Editing a minibinder against the phosphocarrier protein HPr

The target, HPr from a Planctomycetota bacterium: MPRIERSVTISNKMGLHARPSTAIAGAAGNFSSQVWLEKEGLSVDAKSVLELLMLAAECGSTVTISAEGDDAEAAVDAIVSLIESRFGELDVDV

The 93-residue starting binder: GDVEEAERSKAKFARFARRLLRRAEGSESPEELEAIIEEAWQRAKRVLKKILEKIGDSDELWEIFDEVMAIFLELRRKLRRLLERARRRRAAQ

Co-folded model of the target and the binder:
């Protein structure tokens, strides 16, 4: 199975804190593929809220999303969309 | 209470991190250093999981969570430098 990868920049003010990490884990959990996020050599399970928090991705950080499995492209698309939508945060006035 | 327990867990993790780093500084084996990095990851996960389970909306518990995270990330950075040095020395032989 080919590995699908895409890089995206975290642009929400608080970065991958509790709410964004929960949203990513929930979205990744809808897919059968294995899904990872990587920053600066640390790769974490995208289906684990705790591991996502441990990535400590701040606003402005570039992360790489990768997935392997039958629905890998859809999984990457869903997570990229969440990050690019800034997780629906209403207080993104910078 | 939960804040005092989390502070004790942080202090214990800080002592663990110092001991682990001293062990790593005494090693030139990439394999041993890789195992040490994994040990650090697994211990950090256990400590942070316990705090996260109690965290709710507590600003104090989130601050402690972040402090443990900072200790872990600094430890990981140092361990990775030692691993890279060990790998370069092996490759030079």

The site centered on a hydrophobic, helical patch of the target formed by Leu50, Leu53 and Met54, with Ala18, Leu42 and several charged residues around it. The binder faced it with its second helix (Trp41 to Leu52) and its third (Trp62 to Arg76). All structures and binding outcomes here were computed, not measured. Each candidate was made from, and compared with, the best design so far, called the reference.

Candidate 1. Changing arginine 76 to glutamate gave worse predicted binding than the reference. The binder's Arg76 had hydrogen-bonded to the backbone of target Gly41 and rested against Leu42. With glutamate, the complex could not be modelled reliably. Glutamate cannot donate that hydrogen bond, and target Glu40 may have repelled it.

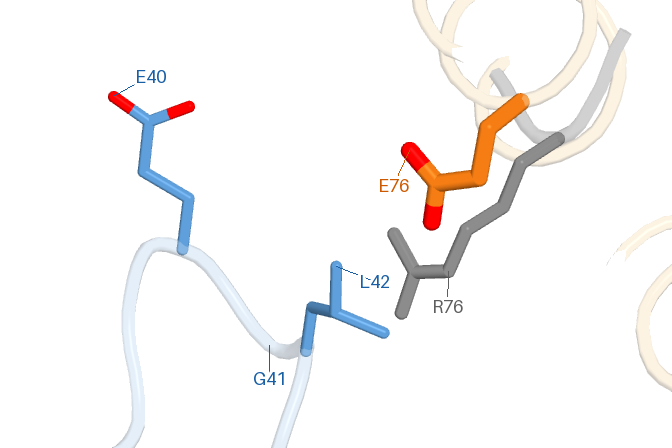
Arginine 76 to glutamate near target Glu40, Gly41 and Leu42, with the old side chain gray, the new one orange and target residues blue. In every panel, a dashed line is a polar contact in that particular model; the text goes by what most predictions agree on, which may be fewer bonds.

Candidate 2. With glutamate 28 to aspartate and leucine 73 to valine, predicted affinity rose above the reference. Binder position 28, in a loop, made no lasting target contact in either form. On the third helix, Leu73 had grazed target Met54 and Ala56, while valine grazed only Ala56. These contacts did not explain the gain, and neither edit was tested alone. Both were carried into the new reference.

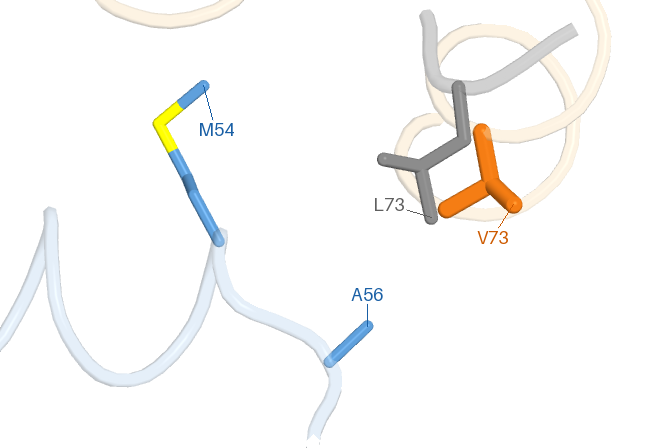
Leucine 73 to valine beside target Met54 and Ala56.

Candidate 3. With methionine 69 changed to phenylalanine, the modelled binder fell far short of the reference. Its Met69 had lain against target Met54, and the variant found no dependable placement. A rigid ring probably could not fit where a flexible chain had.

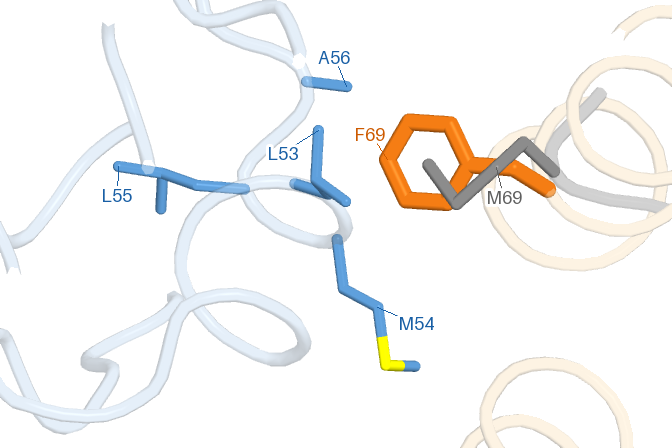
Methionine 69 to phenylalanine, laid onto the earlier pose, near target Leu53, Met54 and Ala56.

Candidate 4. After valine 73 to tyrosine, the binder was predicted to hold on about as tightly as the reference. Valine had only brushed target Ala56, whereas tyrosine pressed against Leu42 and Ala56 and hydrogen-bonded to the backbone of Met54 and Leu55. However, binder Phe72 lost its contact with target Met54, which may have cancelled the benefit. Valine stayed.

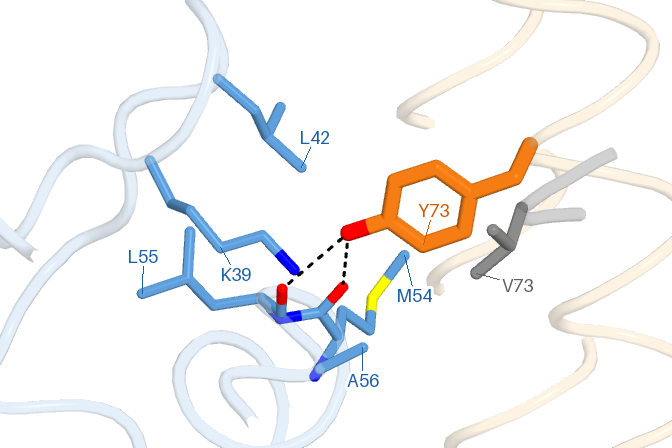
Valine 73 to tyrosine among target Leu42, Met54, Leu55 and Ala56.

Candidate 5. The leucine 48 to isoleucine variant was expected to bind worse. On the second helix, isoleucine kept leucine's contact with target Met54 and added Leu50, but binder Phe65 lost touch with that same Leu50. Branching close to the backbone may have disturbed the neighboring packing.

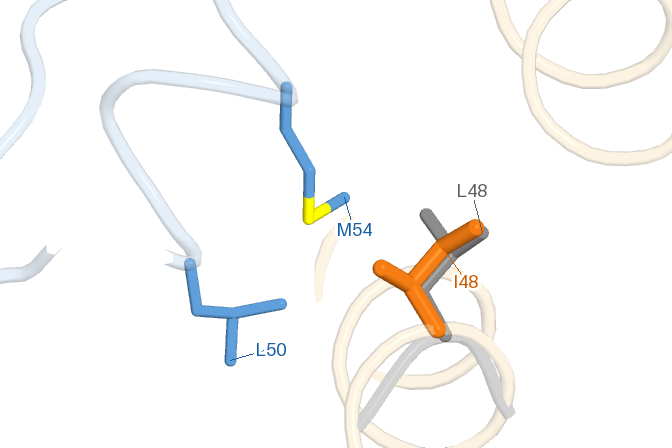
Leucine 48 to isoleucine beside target Leu50 and Met54.

Candidate 6. Against the reference, lysine 45 to valine with leucine 48 to phenylalanine lost heavily on predicted binding. Binder Lys45 had lain along target Leu50, Glu51 and Met54, forming a salt bridge with Glu51. Valine reached only Met54. Binder Phe48 touched target Leu50 as well as Met54, and binder Met69 gained target Leu53. The lost salt bridge or the bulky ring could have been responsible.

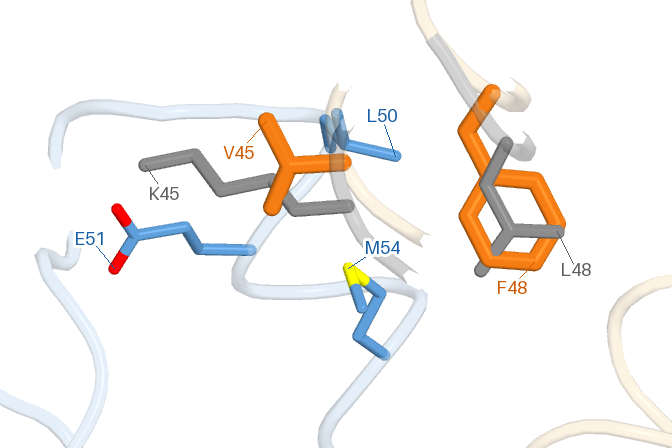
Lysine 45 to valine and leucine 48 to phenylalanine near target Leu50, Glu51 and Met54.

Candidate 7. Combining lysine 45 to arginine with arginine 76 to glutamate gave far worse predicted binding. No trustworthy complex emerged to compare with the reference, where Lys45 paired with target Glu51 and Arg76 bonded to the backbone of target Glu40 and Gly41. Glutamate 76 had already fared poorly alone, but the larger drop suggested that arginine 45 added a cost despite keeping the charge.

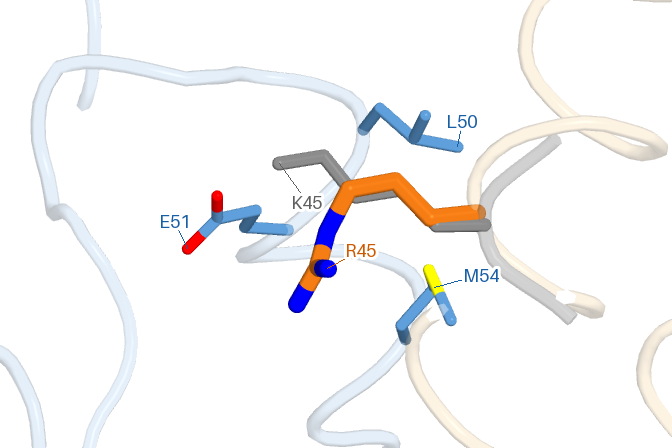
Lysine 45 to arginine near target Leu50, Glu51 and Met54.

Candidate 8. The computed affinity of the leucine 48 to aspartate variant sank far below the reference. Aspartate still met target Met54, but binder Phe72 no longer did. Placing a charge against a greasy side chain probably cost hydration without supplying a partner.

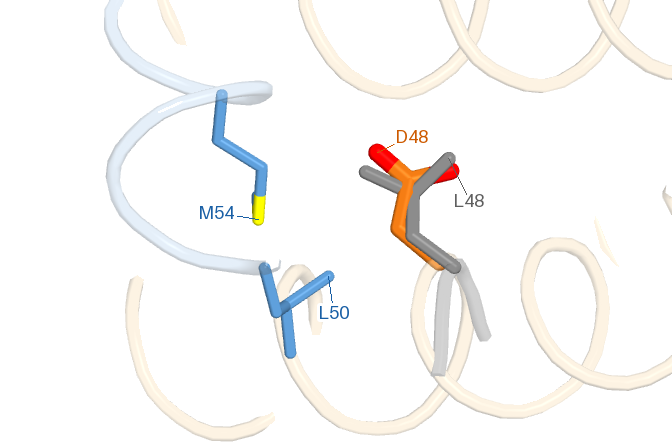
Leucine 48 to aspartate beside target Leu50 and Met54.

Candidate 9. With leucine 48 changed to tyrosine, the binder appeared in the model to underperform the reference by a wide margin. Leucine had sat against target Met54, while the tyrosine variant could not be placed with confidence. Together with the earlier replacements, this suggested a space suited to leucine's size, shape and nonpolar character.

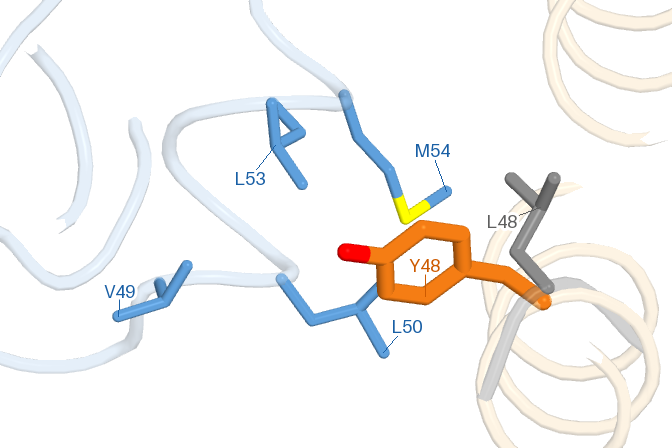
Leucine 48 to tyrosine, laid onto the earlier pose, near target Leu50, Leu53 and Met54.

Candidate 10. After alanine 44 to methionine, the predicted grip was much looser than the reference's. Alanine, on the second helix, had just skimmed target Met54, and methionine left the binding arrangement uncertain. There was probably little room for a longer side chain.

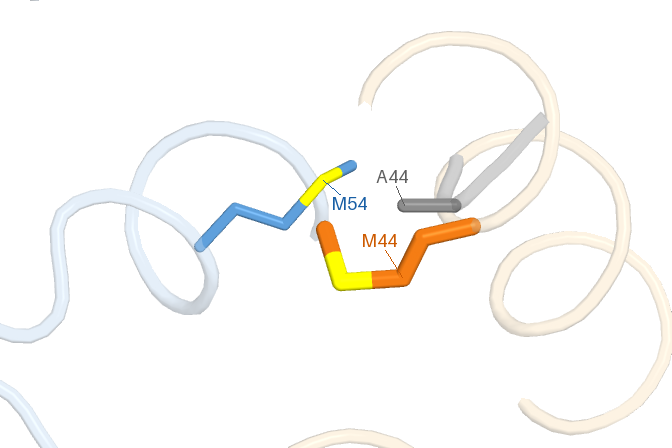
Alanine 44 to methionine beside target Met54.

Candidate 11. The variant with methionine 69 to glutamine and phenylalanine 72 to tyrosine was expected to bind about as well as the reference. Binder Gln69 traded methionine's contact with target Met54 for a hydrogen bond to the backbone of Leu53, while binder Tyr72 kept its ring against target Met54. The new bond may have offset the lost packing. Neither edit was kept.

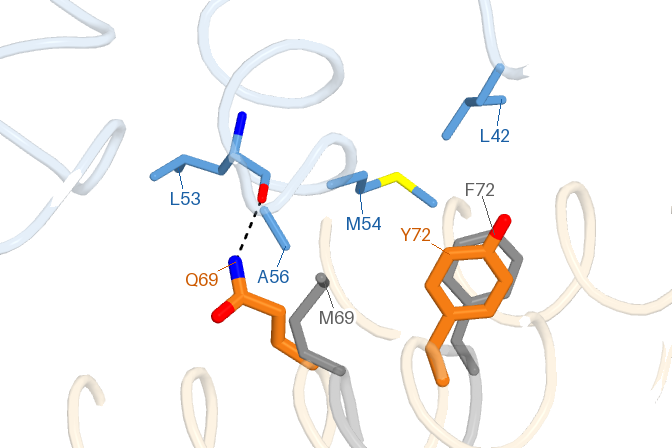
Methionine 69 to glutamine and phenylalanine 72 to tyrosine near target Leu53 and Met54.

Candidate 12. Against the reference, arginine 76 to histidine lost badly on predicted binding. Histidine only grazed target Glu40 and Leu42, giving up arginine's hydrogen bonds to the Glu40 and Gly41 backbone, although binder Met69 gained target Leu53. As with glutamate, the result suggested that this position needed arginine's reach and positive, hydrogen-donating tip.

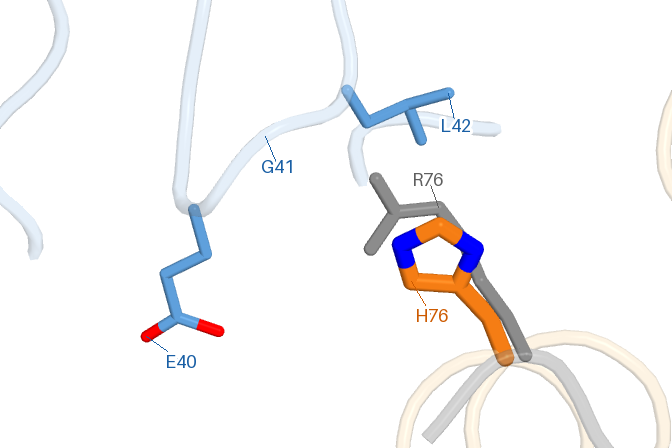
Arginine 76 to histidine near target Glu40, Gly41 and Leu42.

Candidate 13. Changing phenylalanine 65 to valine gave better predicted binding than the reference. On the third helix, phenylalanine had touched target Leu50 and Leu53. Valine kept only Leu53, and the binder shifted. Its Trp41 gained a hydrogen bond to the backbone of target Met54, and its Trp62 gained target Thr22 and Val49. In exchange, Trp41 left target Val44 and Glu51, and binder Lys45 no longer lay against that glutamate. Removing the ring apparently allowed a better overall fit, and this became the reference.

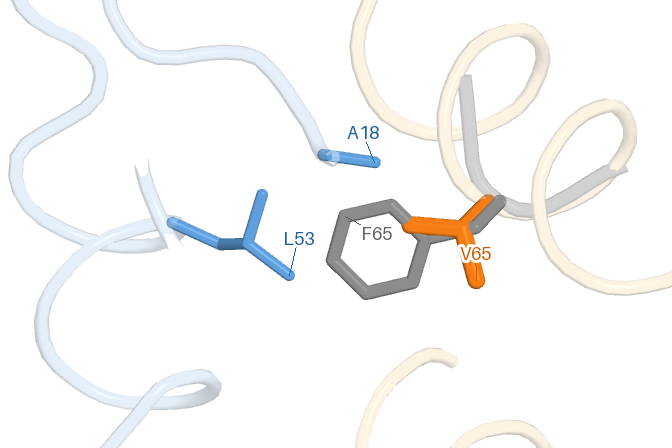
Phenylalanine 65 to valine near target Ala18 and Leu53, with the old binder laid onto the new pose.

Candidate 14. With leucine 52 to valine and valine 73 to asparagine, predicted affinity dropped far below the reference. The shorter binder Val52 kept target Val49 but lost Leu50. Binder Val73 had rested on target Glu58 since the shift, whereas asparagine merely brushed Ala56. The backbone hydrogen bonds from binder Trp41 to target Met54 and binder Arg76 to target Ala56 also disappeared. Either edit might have unsettled the fit.

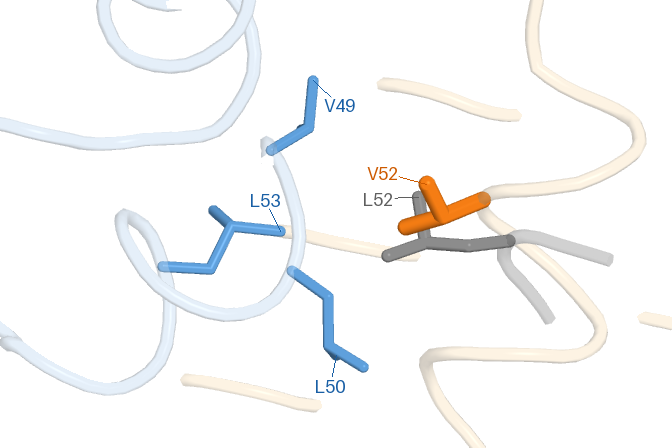
Leucine 52 to valine near target Val49, Leu50 and Leu53.

Candidate 15. With lysine 49 to proline and valine 73 to isoleucine in place, the modelled binder trailed far behind the reference. Proline kept lysine's contact with target Leu50, while isoleucine met target Ala56 instead of Glu58. Binder Asp59 gained a salt bridge to target Arg19, but Trp41 lost its hydrogen bond and Trp62 lost target Val49. Proline may have distorted the second helix, though its effect was not isolated.

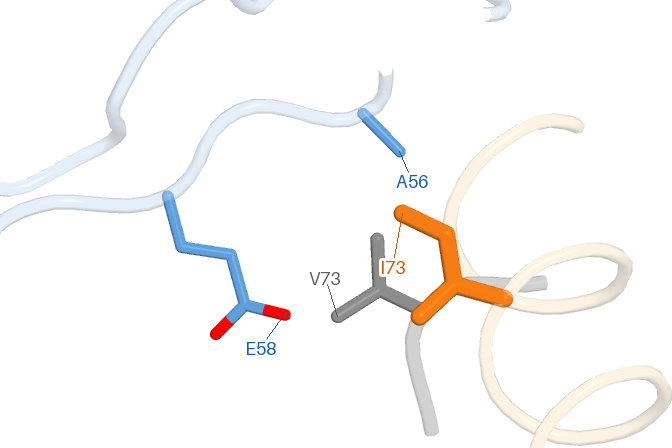
Valine 73 to isoleucine beside target Ala56 and Glu58.

Candidate 16. After aspartate 66 to glutamine, the binder was predicted to hold on much more loosely. Its Asp66 had nestled against target His17, hydrogen-bonding to it and to the backbone of Ala18. Glutamine scarcely reached His17, and the binder moved. Its Lys45 formed a salt bridge with target Glu51, but its Trp41 lost the hydrogen bond and its Trp62 lost target Thr22. The short carboxylate probably anchored the pose.

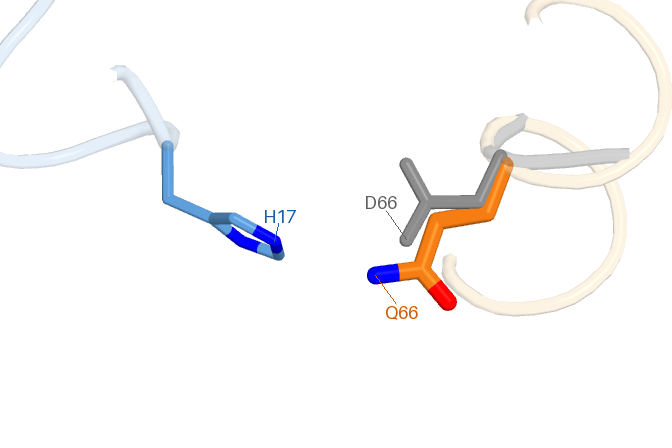
Aspartate 66 to glutamine beside target His17, with the old binder laid onto the new pose.

Candidate 17. The alanine 44 to methionine variant was expected to bind worse than the reference. This time methionine settled against target Met54, which alanine only skimmed. Binder Leu48 gained target Leu53, but binder Lys45 lost target Leu50. In both backgrounds, the extra bulk seemed to cost more than it offered.

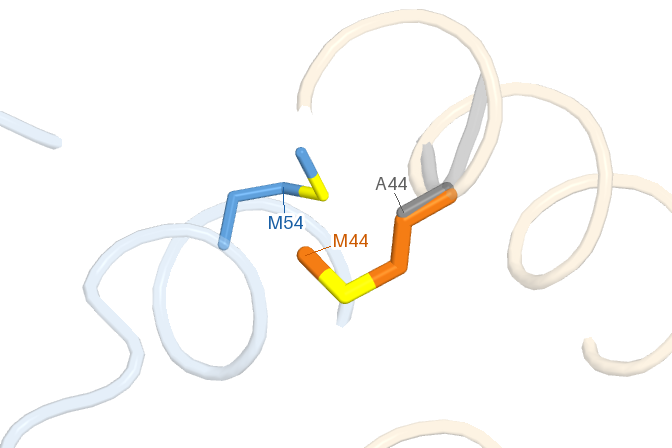
Alanine 44 to methionine next to target Met54.

The best design overall was candidate 13, carrying glutamate 28 to aspartate, phenylalanine 65 to valine and leucine 73 to valine. It had a confidently modelled interface and far better predicted binding than the start.

Its sequence: GDVEEAERSKAKFARFARRLLRRAEGSDSPEELEAIIEEAWQRAKRVLKKILEKIGDSDELWEIVDEVMAIFVELRRKLRRLLERARRRRAAQ

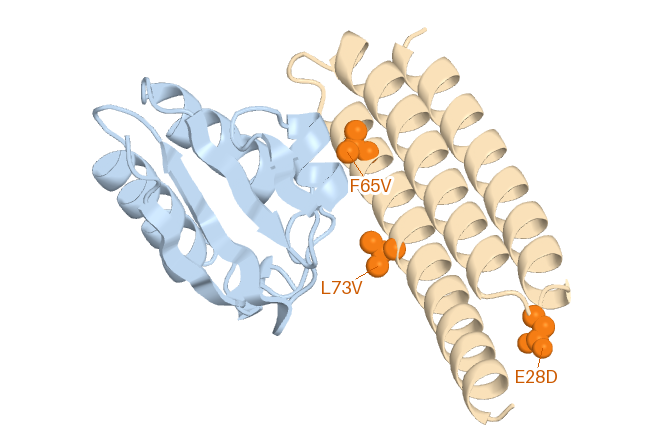
The final complex, with the target pale blue, the binder pale orange and side chains that differ from the start as orange spheres.

The predictions favored a binder that covered the target's Val49, Leu50, Leu53 and Met54 with well-fitted side chains. Binder Trp41, Leu52, Trp62, Met69, Phe72 and the stems of Lys45 and Lys49 supplied that cover, supported by small residues at 44 and 65 and leucine at 48. Valine suited position 73, though tyrosine tied with it before the shift.

At the edges, they favored polar anchors: binder Asp66 at target His17 and Ala18, and binder Arg76 at the target's Ala56 backbone and Glu58. Binder Arg77 and Arg80 also formed salt bridges, with target Glu58 and Glu40 respectively, but were never edited.

The changes to avoid, by these predictions, were added bulk at binder position 44, a ring at 69, and replacements for Leu48, Asp66 or Arg76. Extra contact at an edited residue often brought no predicted gain, so the fit of the whole interface was the better guide.